Reshaping a nanobody against a RelE/StbE family toxin

The target is a bacterial addiction module toxin of the RelE/StbE family: MDSFDVIISPKALSQLNDYIDYLQYTLLNDQAAYNVWQDALETREQLSKVAGSLKFCAHPQLKKNGYRAIHFMRHRYLMLYRVEGTTAYVDAVYHQLQDYENTFADELKH

The starting binder is a nanobody of 112 residues: EVQLVESGGGLVQAGGSLRLSCVASGITRPYIFMAWYRQPPGNERDWVATIFKIGRIAADSVKGRFTVSRDNAKNTLYLQMNSLEPEDTATYYCWDLQDGIWGQGTLVTVSS

Co-folded model of the target and the binder:
């Protein structure tokens, strides 16, 4: 199957929005905000094609729950997602330098 | 399920204005990352403008002429189009990042 529906959770949208708001309103950089927005669109599109072929996260709890990561094409962000049937559910967005696997695994416990 | 319905398209003279609406139904919270795209006759869909939680951005070709806005109480996304040019002739679509859903489109024709 080469095509997946992609659903982005409220949490993932809020995380992405916070990154973009920081660029736009704290750094006053509309171009950077646009570039990250465009990369998010391209990454979502790529995810719809490759969601079933990317490797699982290394953290045992994330792997057990089927989580994988897709990195943004030109920026240091990533989407954590899981596949159910023909749908990829993006449940979080992090900066790749964060300790994102441990952070997200801790959030899953709650 | 989420559904998006655009309206407000029509025939307008160059230099004129139109306001497009996109009503979203089936949502349980305010949408963010909603966008307008357009498809000129015989061409691919092009991005026009996006609204975030607080901010908004627009394509260089429409910057200063088109303004995207949102009324969360009505679950409606708007596109205010001013100083319209014949090159703005297109079917206009709304789209959301959250579910990846398109509306049916509304045709805007700008005559010279």
């Amino acid at each position: 199957m080469d095509s997946f529906d992609v659903i982005i959770s409220p949490k993932a949208l809020s995380q992405l929005n916070d990154y973009i708001d920081y660029l736009q309103y704290t750094l006053l950089n509309d171009q950077a905000a646009y570039n990250v927005w465009q990369d998010a669109l391209e990454t979502r599109e790529q995810l719809s094609k490759v969601a079933g072929s990317l490797k699982f996260c290394a953290h045992p709890q994330l792997k057990k729950n089927g989580y994988r990561a897709i990195h943004f094409m030109r920026h240091r962000y990533l989407m954590l997602y899981r596949v159910e049937g023909t749908t990829a559910y993006v449940d979080a967005v992090y900066h790749q330098l964060q300790d994102y696997e441990n952070t997200f695994a801790d959030e899953l416990k709650h | 399920e989420v559904q998006l319905v655009e309206s407000g398209g029509g025939l307008v003279q160059a230099g004129g204005s139109l306001r497009l609406s996109c009503v979203a139904s089936g949502i349980t919270r305010p949408y963010i990352f909603m966008a307008w795209y357009r498809q000129p006759p015989g061409n691919e869909r092009d991005w026009v403008a996006t609204i975030f939680k607080i901010g908004r951005i627009a394509a260089d070709s429409v910057k200063g002429r088109f303004t995207v806005s949102r009324d969360n109480a009505k679950n409606t996304l708007y596109l205010q189009m001013n100083s319209l040019e014949p090159e703005d002739t297109a079917t206009y679509y709304c789209w959301d990042l959250q579910d990846g859903i398109w509306g049916q489109g509304t045709l805007v024709t700008v005559s010279s």

The site is mostly helical. The target's Leu13, Leu16, Ile20, Tyr34, Trp37 and Leu41 form a hydrophobic face, bordered by Asn17, Asp21, Gln24 and Tyr25 along one helix and elsewhere by Arg44 and a strand carrying Ile8. The nanobody meets it with all three CDR loops and its framework Trp47. Numbering is sequential along each chain and follows no antibody scheme. All structures and binding outcomes here are computed, not measured.

1. The first mutant changes binder glycine 100 to alanine, in CDR3, where the glycine only grazes target Arg44. Think of this swap as a predicted downgrade to binding. The mutant has no reliable pose, so contacts cannot explain the loss. The loop may need glycine's backbone freedom.

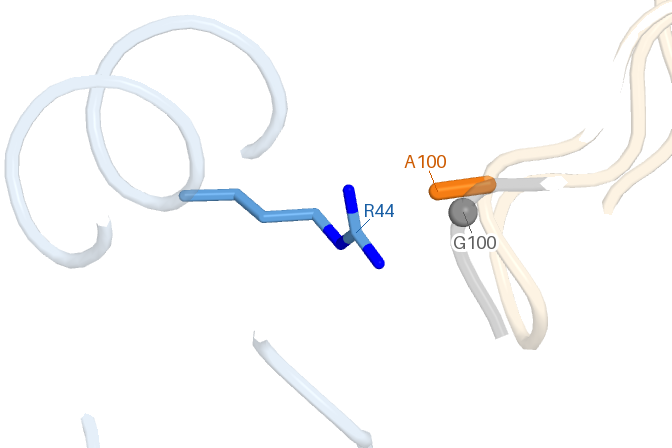
Glycine 100 to alanine, with the old residue in gray, the new in orange and target Arg44 in blue. The close-ups each come from a single predicted structure, whose polar contacts are dashed; only those that persist from model to model count as bonds in the text.

2. Next is binder glutamine 98 to tryptophan. The glutamine rests against target Leu13 and makes a backbone-to-backbone hydrogen bond with target Ile8. If this swap is made, binding is predicted to be poorer. No dependable complex emerges; perhaps an indole is hard to accommodate while the two backbones stay paired.

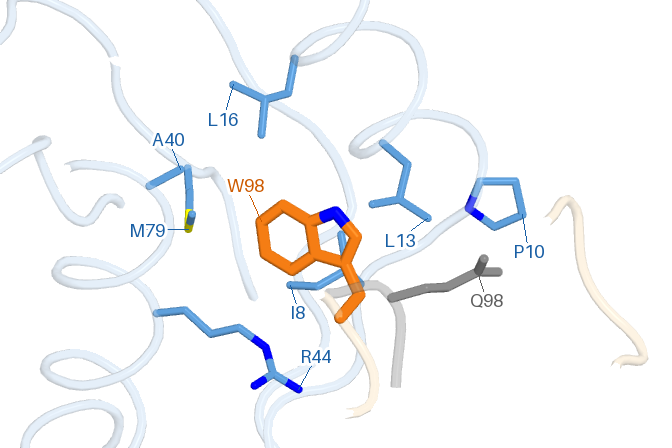
Glutamine 98 to tryptophan, with target residues including Ile8, Pro10, Leu13 and Arg44.

3. Changing binder tryptophan 95 to proline replaces a CDR3 ring that lies against target Trp37, Leu41 and Arg44. In predicted binding, this mutant underperforms the best design so far, still the starting sequence. Its placement is uncertain. Proline gives up a broad packing surface and constrains the backbone, and either could be responsible.

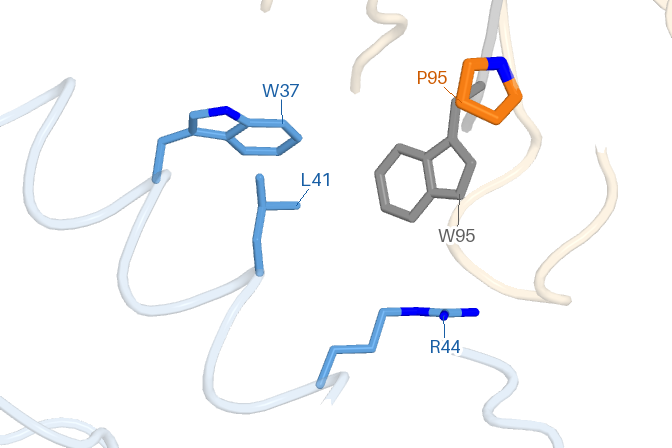
Tryptophan 95 to proline, laid onto the earlier design's pose beside target Trp37, Leu41 and Arg44.

4. Now take binder leucine 97 to methionine. The leucine touches target Ile8, Leu13 and Trp37, with a backbone hydrogen bond to Arg44. Our model suggests that the swap enhances recognition of the target, and it is carried forward. Methionine keeps those interactions and adds packing against target Leu16 and Arg44. Its longer, unbranched chain probably follows this hydrophobic surface more closely.

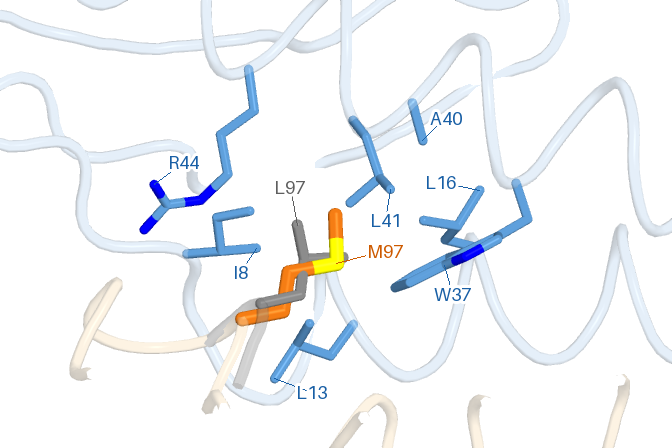
Leucine 97 to methionine among target Ile8, Leu13, Leu16, Trp37 and Arg44.

5. In CDR2, binder glycine 55 to tyrosine adds a ring where the glycine just brushes target Asp21, Gln24 and Tyr25. Think of it as a large downgrade to modelled binding. There is no trustworthy pose to inspect, but the loop may run too near the helix to admit such bulk.

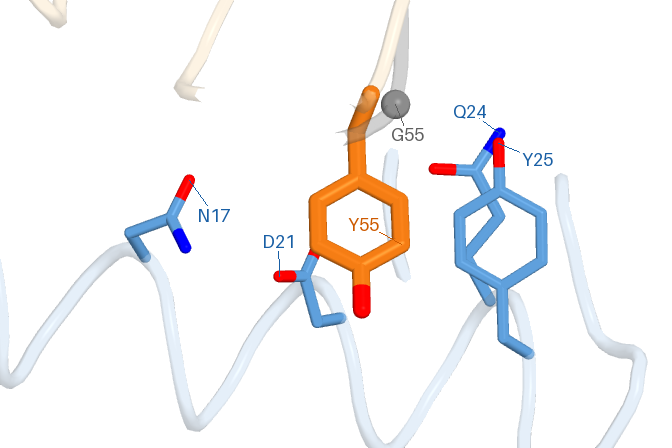
Glycine 55 to tyrosine, laid onto the earlier design's pose near target Asn17, Asp21, Gln24 and Tyr25.

6. This mutant takes binder lysine 53 to tryptophan. The lysine lies against target Asn17, makes a backbone hydrogen bond with it and forms a salt bridge with target Asp18. With this swap, binding is expected to be poorer. The binder cannot be placed with confidence. A neutral indole cannot keep the salt bridge and probably suits this polar edge badly.

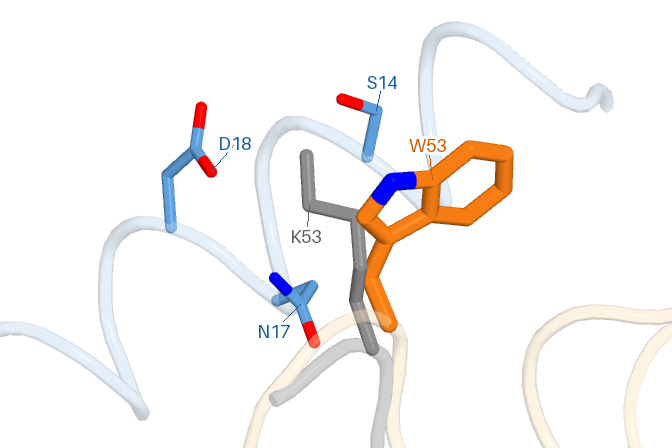
Lysine 53 to tryptophan beside target Ser14, Asn17 and Asp18.

7. In CDR1, binder phenylalanine 33 to tryptophan enlarges a ring that contacts target Leu13, Leu16, Asn17, Ile20 and Trp37. The mutant's computed binding falls far below that of the best design so far. It yields no convincing pose. A reasonable inference is that this central position has no room for a larger ring.

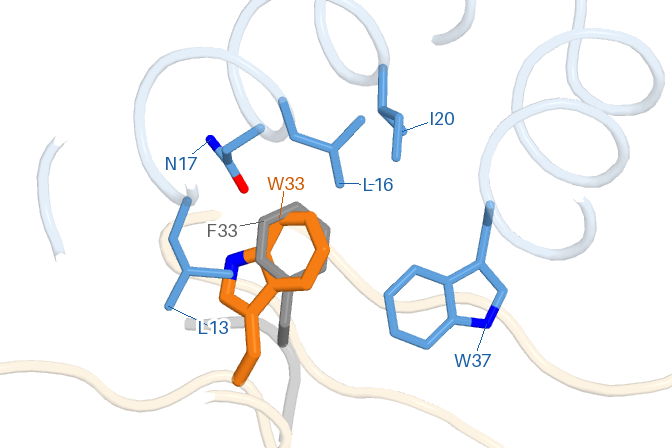
Phenylalanine 33 to tryptophan among target Leu13, Leu16, Asn17, Ile20 and Trp37.

8. Binder isoleucine 57 to leucine moves the branch point of a CDR2 side chain that sits against target Tyr34 and Trp37. Our model suggests that this improves recognition, so it joins Met97 in the best design so far. Leucine packs only against target Tyr34, and binder Ile32 loses its contact with target Asn17. The contacts do not explain the gain.

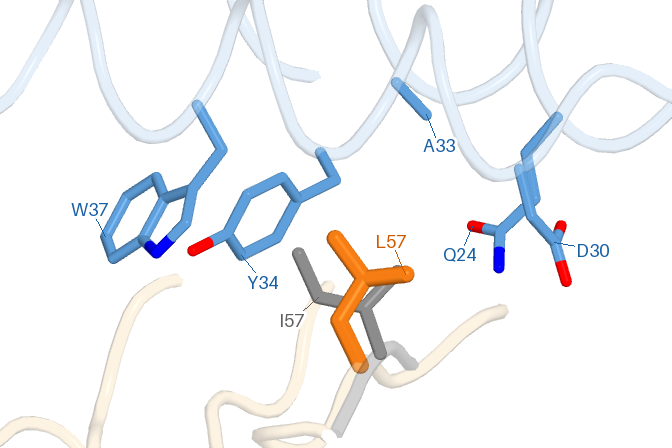
Isoleucine 57 to leucine near target Ala33, Tyr34 and Trp37.

9. Three binder swaps come together: phenylalanine 33 to valine, isoleucine 54 to threonine and glycine 55 to alanine. The phenylalanine spans target Leu13, Leu16, Asn17, Ile20 and Trp37, the isoleucine leans on Asp21 and Tyr25, and the glycine skims that same polar edge. Think of the trio as a large upgrade to predicted binding; all three are kept. Binder Val33 retains target Leu13 and Trp37. Binder Thr54 hydrogen-bonds to target Asn17 and Asp21, and both it and Ala55 make backbone hydrogen bonds with that asparagine. Binder Phe52 also gains contact with the asparagine, and binder Ile32 with target Pro10 and Leu13, while binder Gln98 leaves that leucine. The smaller valine may let CDR2 settle where a hydroxyl can pair with polar neighbours, but no single swap can take the credit.

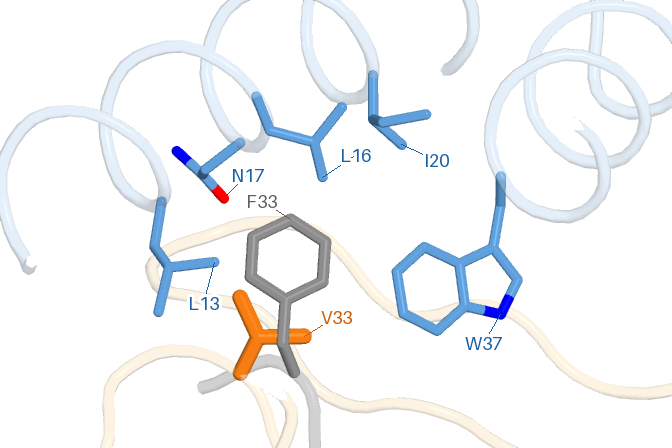
Phenylalanine 33 to valine among target Leu13, Leu16, Asn17, Ile20 and Trp37.

10. This mutant combines binder isoleucine 32 to aspartate, arginine 56 to lysine and leucine 57 to phenylalanine. On the target, the isoleucine touches Pro10 and Leu13, the arginine has a backbone hydrogen bond with Gln24, and the leucine now meets Ala33, Tyr34 and Trp37. If these swaps are made, predicted binding is poorer. Binder Phe57 adds target Ile20, but binder Asp32 and Lys56 make only glancing contact. Despite some gains nearby, binder Thr50 loses its hydrogen bond to target Trp37, and binder Thr54 its backbone bond to target Asn17. Placing a charge beside a hydrophobic patch is one possible cost.

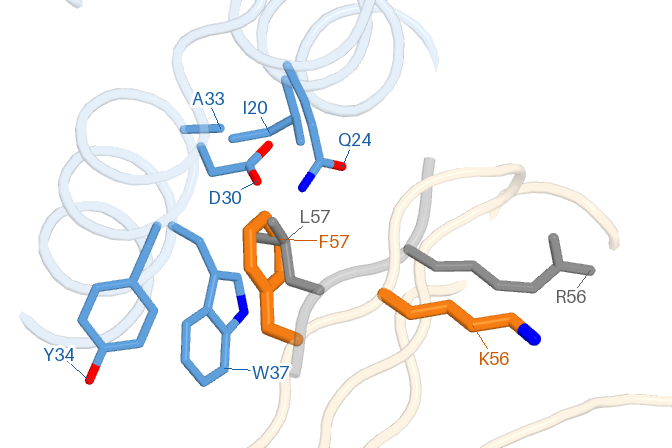
Leucine 57 to phenylalanine and arginine 56 to lysine, with target Ile20, Gln24, Tyr34 and Trp37.

11. Here the binder swaps are threonine 54 to tyrosine, arginine 56 to glutamine and glutamine 98 to phenylalanine. The old residues hydrogen-bond, respectively, to target Asn17 and Asp21, to Gln24, and to Ile8 and Arg44. The mutant's modelled binding underperforms the best design so far. Binder Phe98 keeps the backbone pairing and spreads over target Ile7 to Pro10 and Leu13. Binder Tyr54 engages target Asp21 and Tyr25 without bonding to Asn17, and binder Gln56 hardly reaches target Gln24. The added packing apparently fails to repay the lost hydrogen bonds.

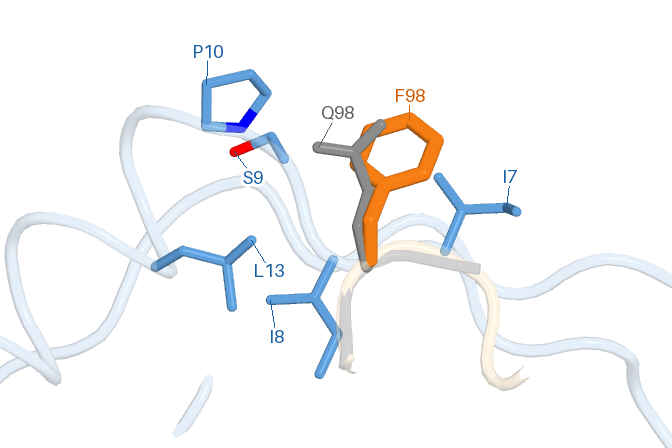
Glutamine 98 to phenylalanine beside target Ile7, Ile8, Ser9, Pro10 and Leu13.

12. Binder valine 33 to leucine adds one carbon to a side chain touching target Leu13 and Trp37. Our model suggests that this greatly hinders recognition. Leucine has the same partners, but binder Thr54 trades its bonds to target Asn17 for contact with Tyr25, and binder Ile32 leaves target Pro10. A regained salt bridge from binder Lys53 to target Asp18 does not compensate. The extra length probably shifts the neighbouring loops.

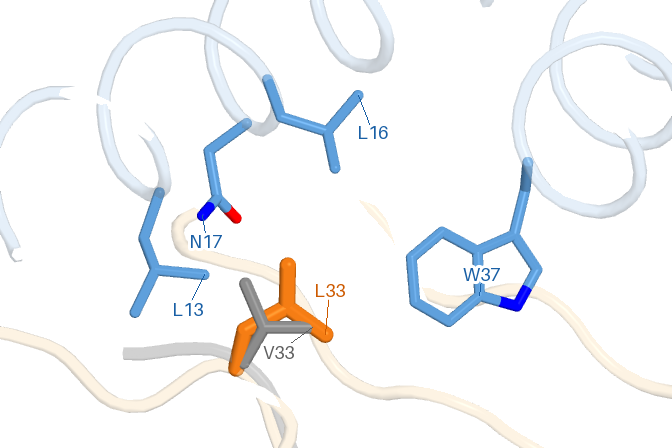
Valine 33 to leucine among target Leu13, Leu16, Asn17 and Trp37.

13. Binder leucine 57 to tyrosine puts a phenol where the leucine nestles against target Ala33, Tyr34 and Trp37. Think of this as a major downgrade to expected binding. No reliable pose results. The long, rigid side chain may crowd the target's aromatic rings or bury its hydroxyl without a partner.

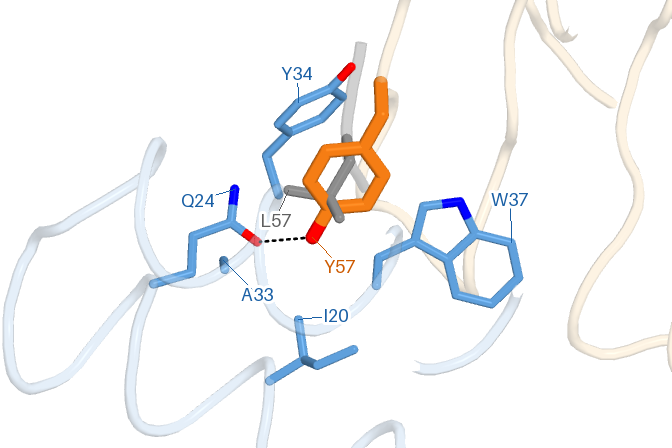
Leucine 57 to tyrosine near target Ile20, Ala33, Tyr34 and Trp37.

14. Next comes binder isoleucine 32 to tyrosine, at the position covering target Pro10 and Leu13. If this swap is made, binding is predicted to weaken. The tyrosine scarcely touches target Leu13, although binder Arg29 picks up target Pro10. Binder Thr54 again exchanges its bonds to target Asn17 for a backbone bond with Tyr25, suggesting that CDR1 packing helps to position CDR2.

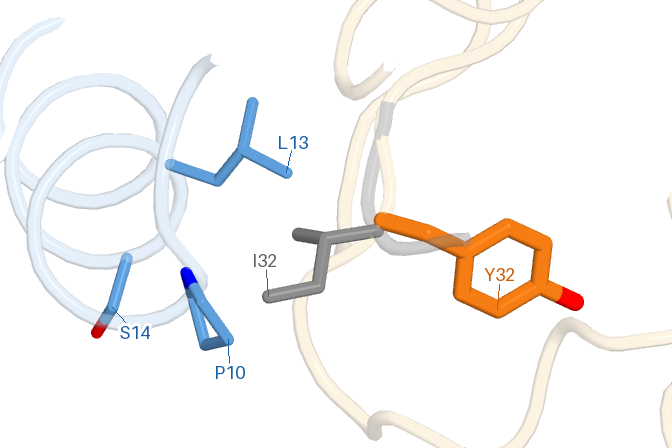
Isoleucine 32 to tyrosine beside target Pro10, Leu13 and Ser14.

15. This mutant joins binder phenylalanine 52 to glycine, threonine 54 to arginine and aspartate 99 to phenylalanine. On the target, the old phenylalanine covers Leu16, Asn17, Ile20 and Trp37, the threonine bonds to Asn17 and Asp21, and the aspartate grazes Val6, Ile7 and Arg44. Its predicted binding trails the best design so far. Binder Gly52 makes almost no contact, binder Arg54 turns to target Asp21 and Tyr25, and binder Phe99 rests on target Ile7. Binder Ile32 also loses its packing. Gains at the rim probably cannot replace a central ring, though the effects are not separable.

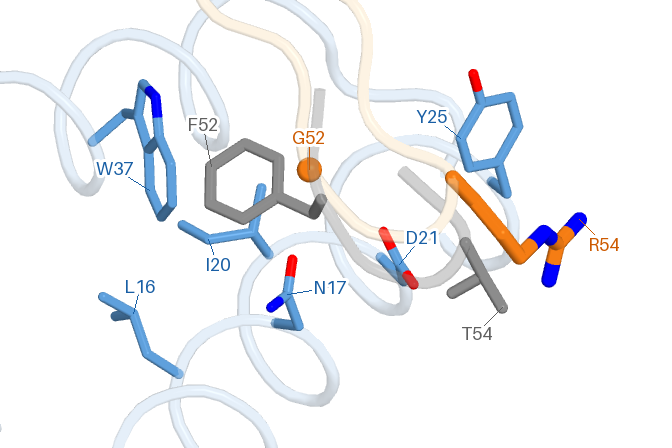
Threonine 54 to arginine and phenylalanine 52 to glycine, with target Asn17, Ile20, Asp21, Tyr25 and Trp37.

16. Binder methionine 97 to leucine restores the starting residue. The methionine now contacts target Ile8, Leu13, Trp37, Ala40 and Arg44, with a backbone hydrogen bond to the last. Our model suggests that the reversal strongly hinders recognition. Leucine loses target Ala40 and Arg44, while binder Thr54 loses target Asn17 and binder Ile32 loses target Pro10. Methionine's reach seems to help seat the whole binder.

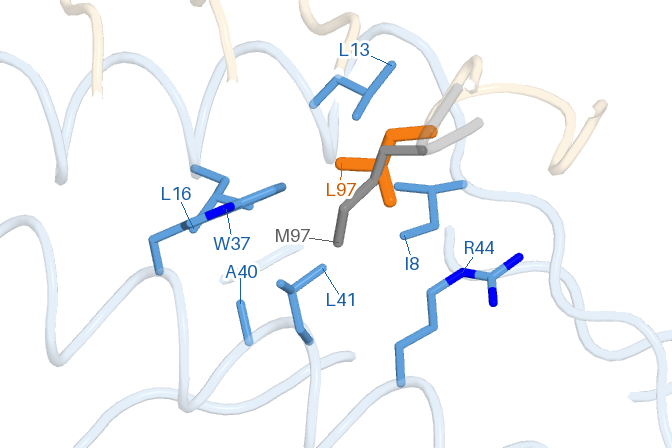
Methionine 97 to leucine among target Ile8, Leu13, Trp37, Ala40 and Arg44.

17. Now the binder swaps are isoleucine 32 to aspartate, leucine 57 to phenylalanine and glutamine 98 to alanine. The old residues engage, in turn, target Pro10 and Leu13; Ala33, Tyr34 and Trp37; and Ile8 and Arg44. Think of the set as a computed downgrade to binding. Binder Asp32 keeps only target Leu13, binder Phe57 adds target Ile20, and binder Ala98 retains just the backbone pairing with target Ile8. As in mutant 10, binder Thr50 loses its bond to target Trp37 and binder Val33 leaves target Leu13, so one or both shared swaps may disturb the centre.

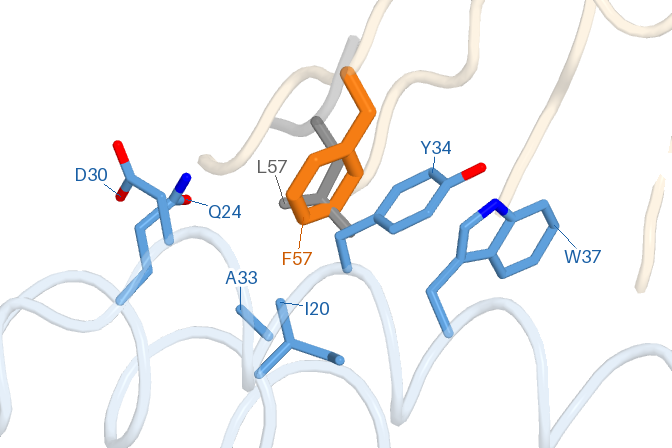
Leucine 57 to phenylalanine near target Ile20, Ala33, Tyr34 and Trp37.

18. Binder threonine 54 to glutamate comes with aspartate 99 to glycine and glycine 100 to proline. The threonine bonds to target Asn17 and Asp21, whereas the other two only skim the region around target Arg44. With these swaps, binding is expected to be much poorer. Binder Glu54 contacts target Asp21 and Tyr25 but not Asn17. Binder Pro100 meets target Arg44 as binder Trp95 loses it, and binder Ile32 loses its packing. Repulsion between the carboxylates and a distorted CDR3 could both contribute.

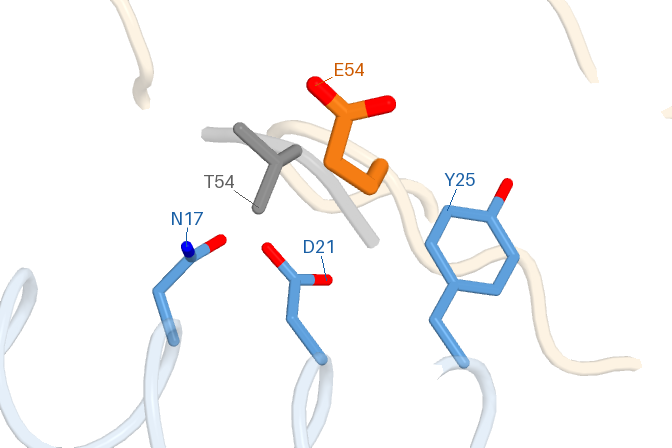
Threonine 54 to glutamate beside target Asn17, Asp21 and Tyr25.

19. This mutant carries binder isoleucine 32 to aspartate, valine 33 to phenylalanine and alanine 55 to threonine. The first two old residues together cover target Pro10, Leu13 and Trp37, and the alanine has a backbone bond with Asn17. Its modelled binding falls far short of the best design so far. Binder Asp32 finds no lasting contact, binder Phe33 touches target Leu13 and Asn17 but not Trp37, and binder Thr55 merely brushes the helix. Binder Thr54 and Arg56 lose backbone bonds to the target while binder Trp47 gains packing, as though added bulk tilts the nanobody.

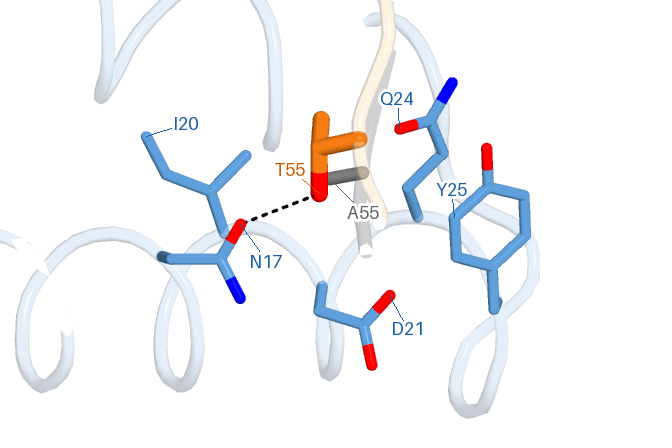
Alanine 55 to threonine near target Asn17, Ile20, Asp21, Gln24 and Tyr25.

The best design overall is mutant 9, carrying Val33, Thr54, Ala55, Leu57 and Met97. Its interface is confidently modelled, and it is predicted to bind far better than the start.

Its sequence is: EVQLVESGGGLVQAGGSLRLSCVASGITRPYIVMAWYRQPPGNERDWVATIFKTARLAADSVKGRFTVSRDNAKNTLYLQMNSLEPEDTATYYCWDMQDGIWGQGTLVTVSS

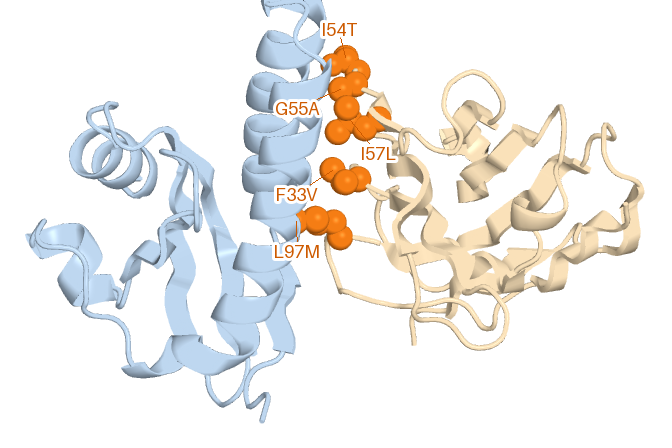
The final complex, with the target pale blue, the binder pale orange and side chains that differ from the start as orange spheres.

The predictions favor a closely fitted hydrophobic centre around target Leu13 and Trp37. The binder supplies rings at Phe52 and Trp95, a flexible methionine at 97, aliphatic side chains at Ile32, Val33 and Leu57, and a hydrogen bond from Thr50, with framework Trp47 alongside. At the polar edge they favor the small Thr54 and Ala55, which arrived together with Val33 and between them bond to target Asn17 and Asp21. At the strand edge, binder Gln98 pairs its backbone with target Ile8.

They disfavor enlarging binder Val33, placing aromatic rings at binder positions 32, 53, 55 or 57, putting tryptophan at 98, and replacing Trp95 or Gly100. Aspartate at 32 and large or charged residues at 54 also look unhelpful, though they appear only in combinations. Extra packing alone is a poor guide: many mutants with weaker predicted binding gain contacts while giving up hydrogen bonds between CDR2 and target Asn17.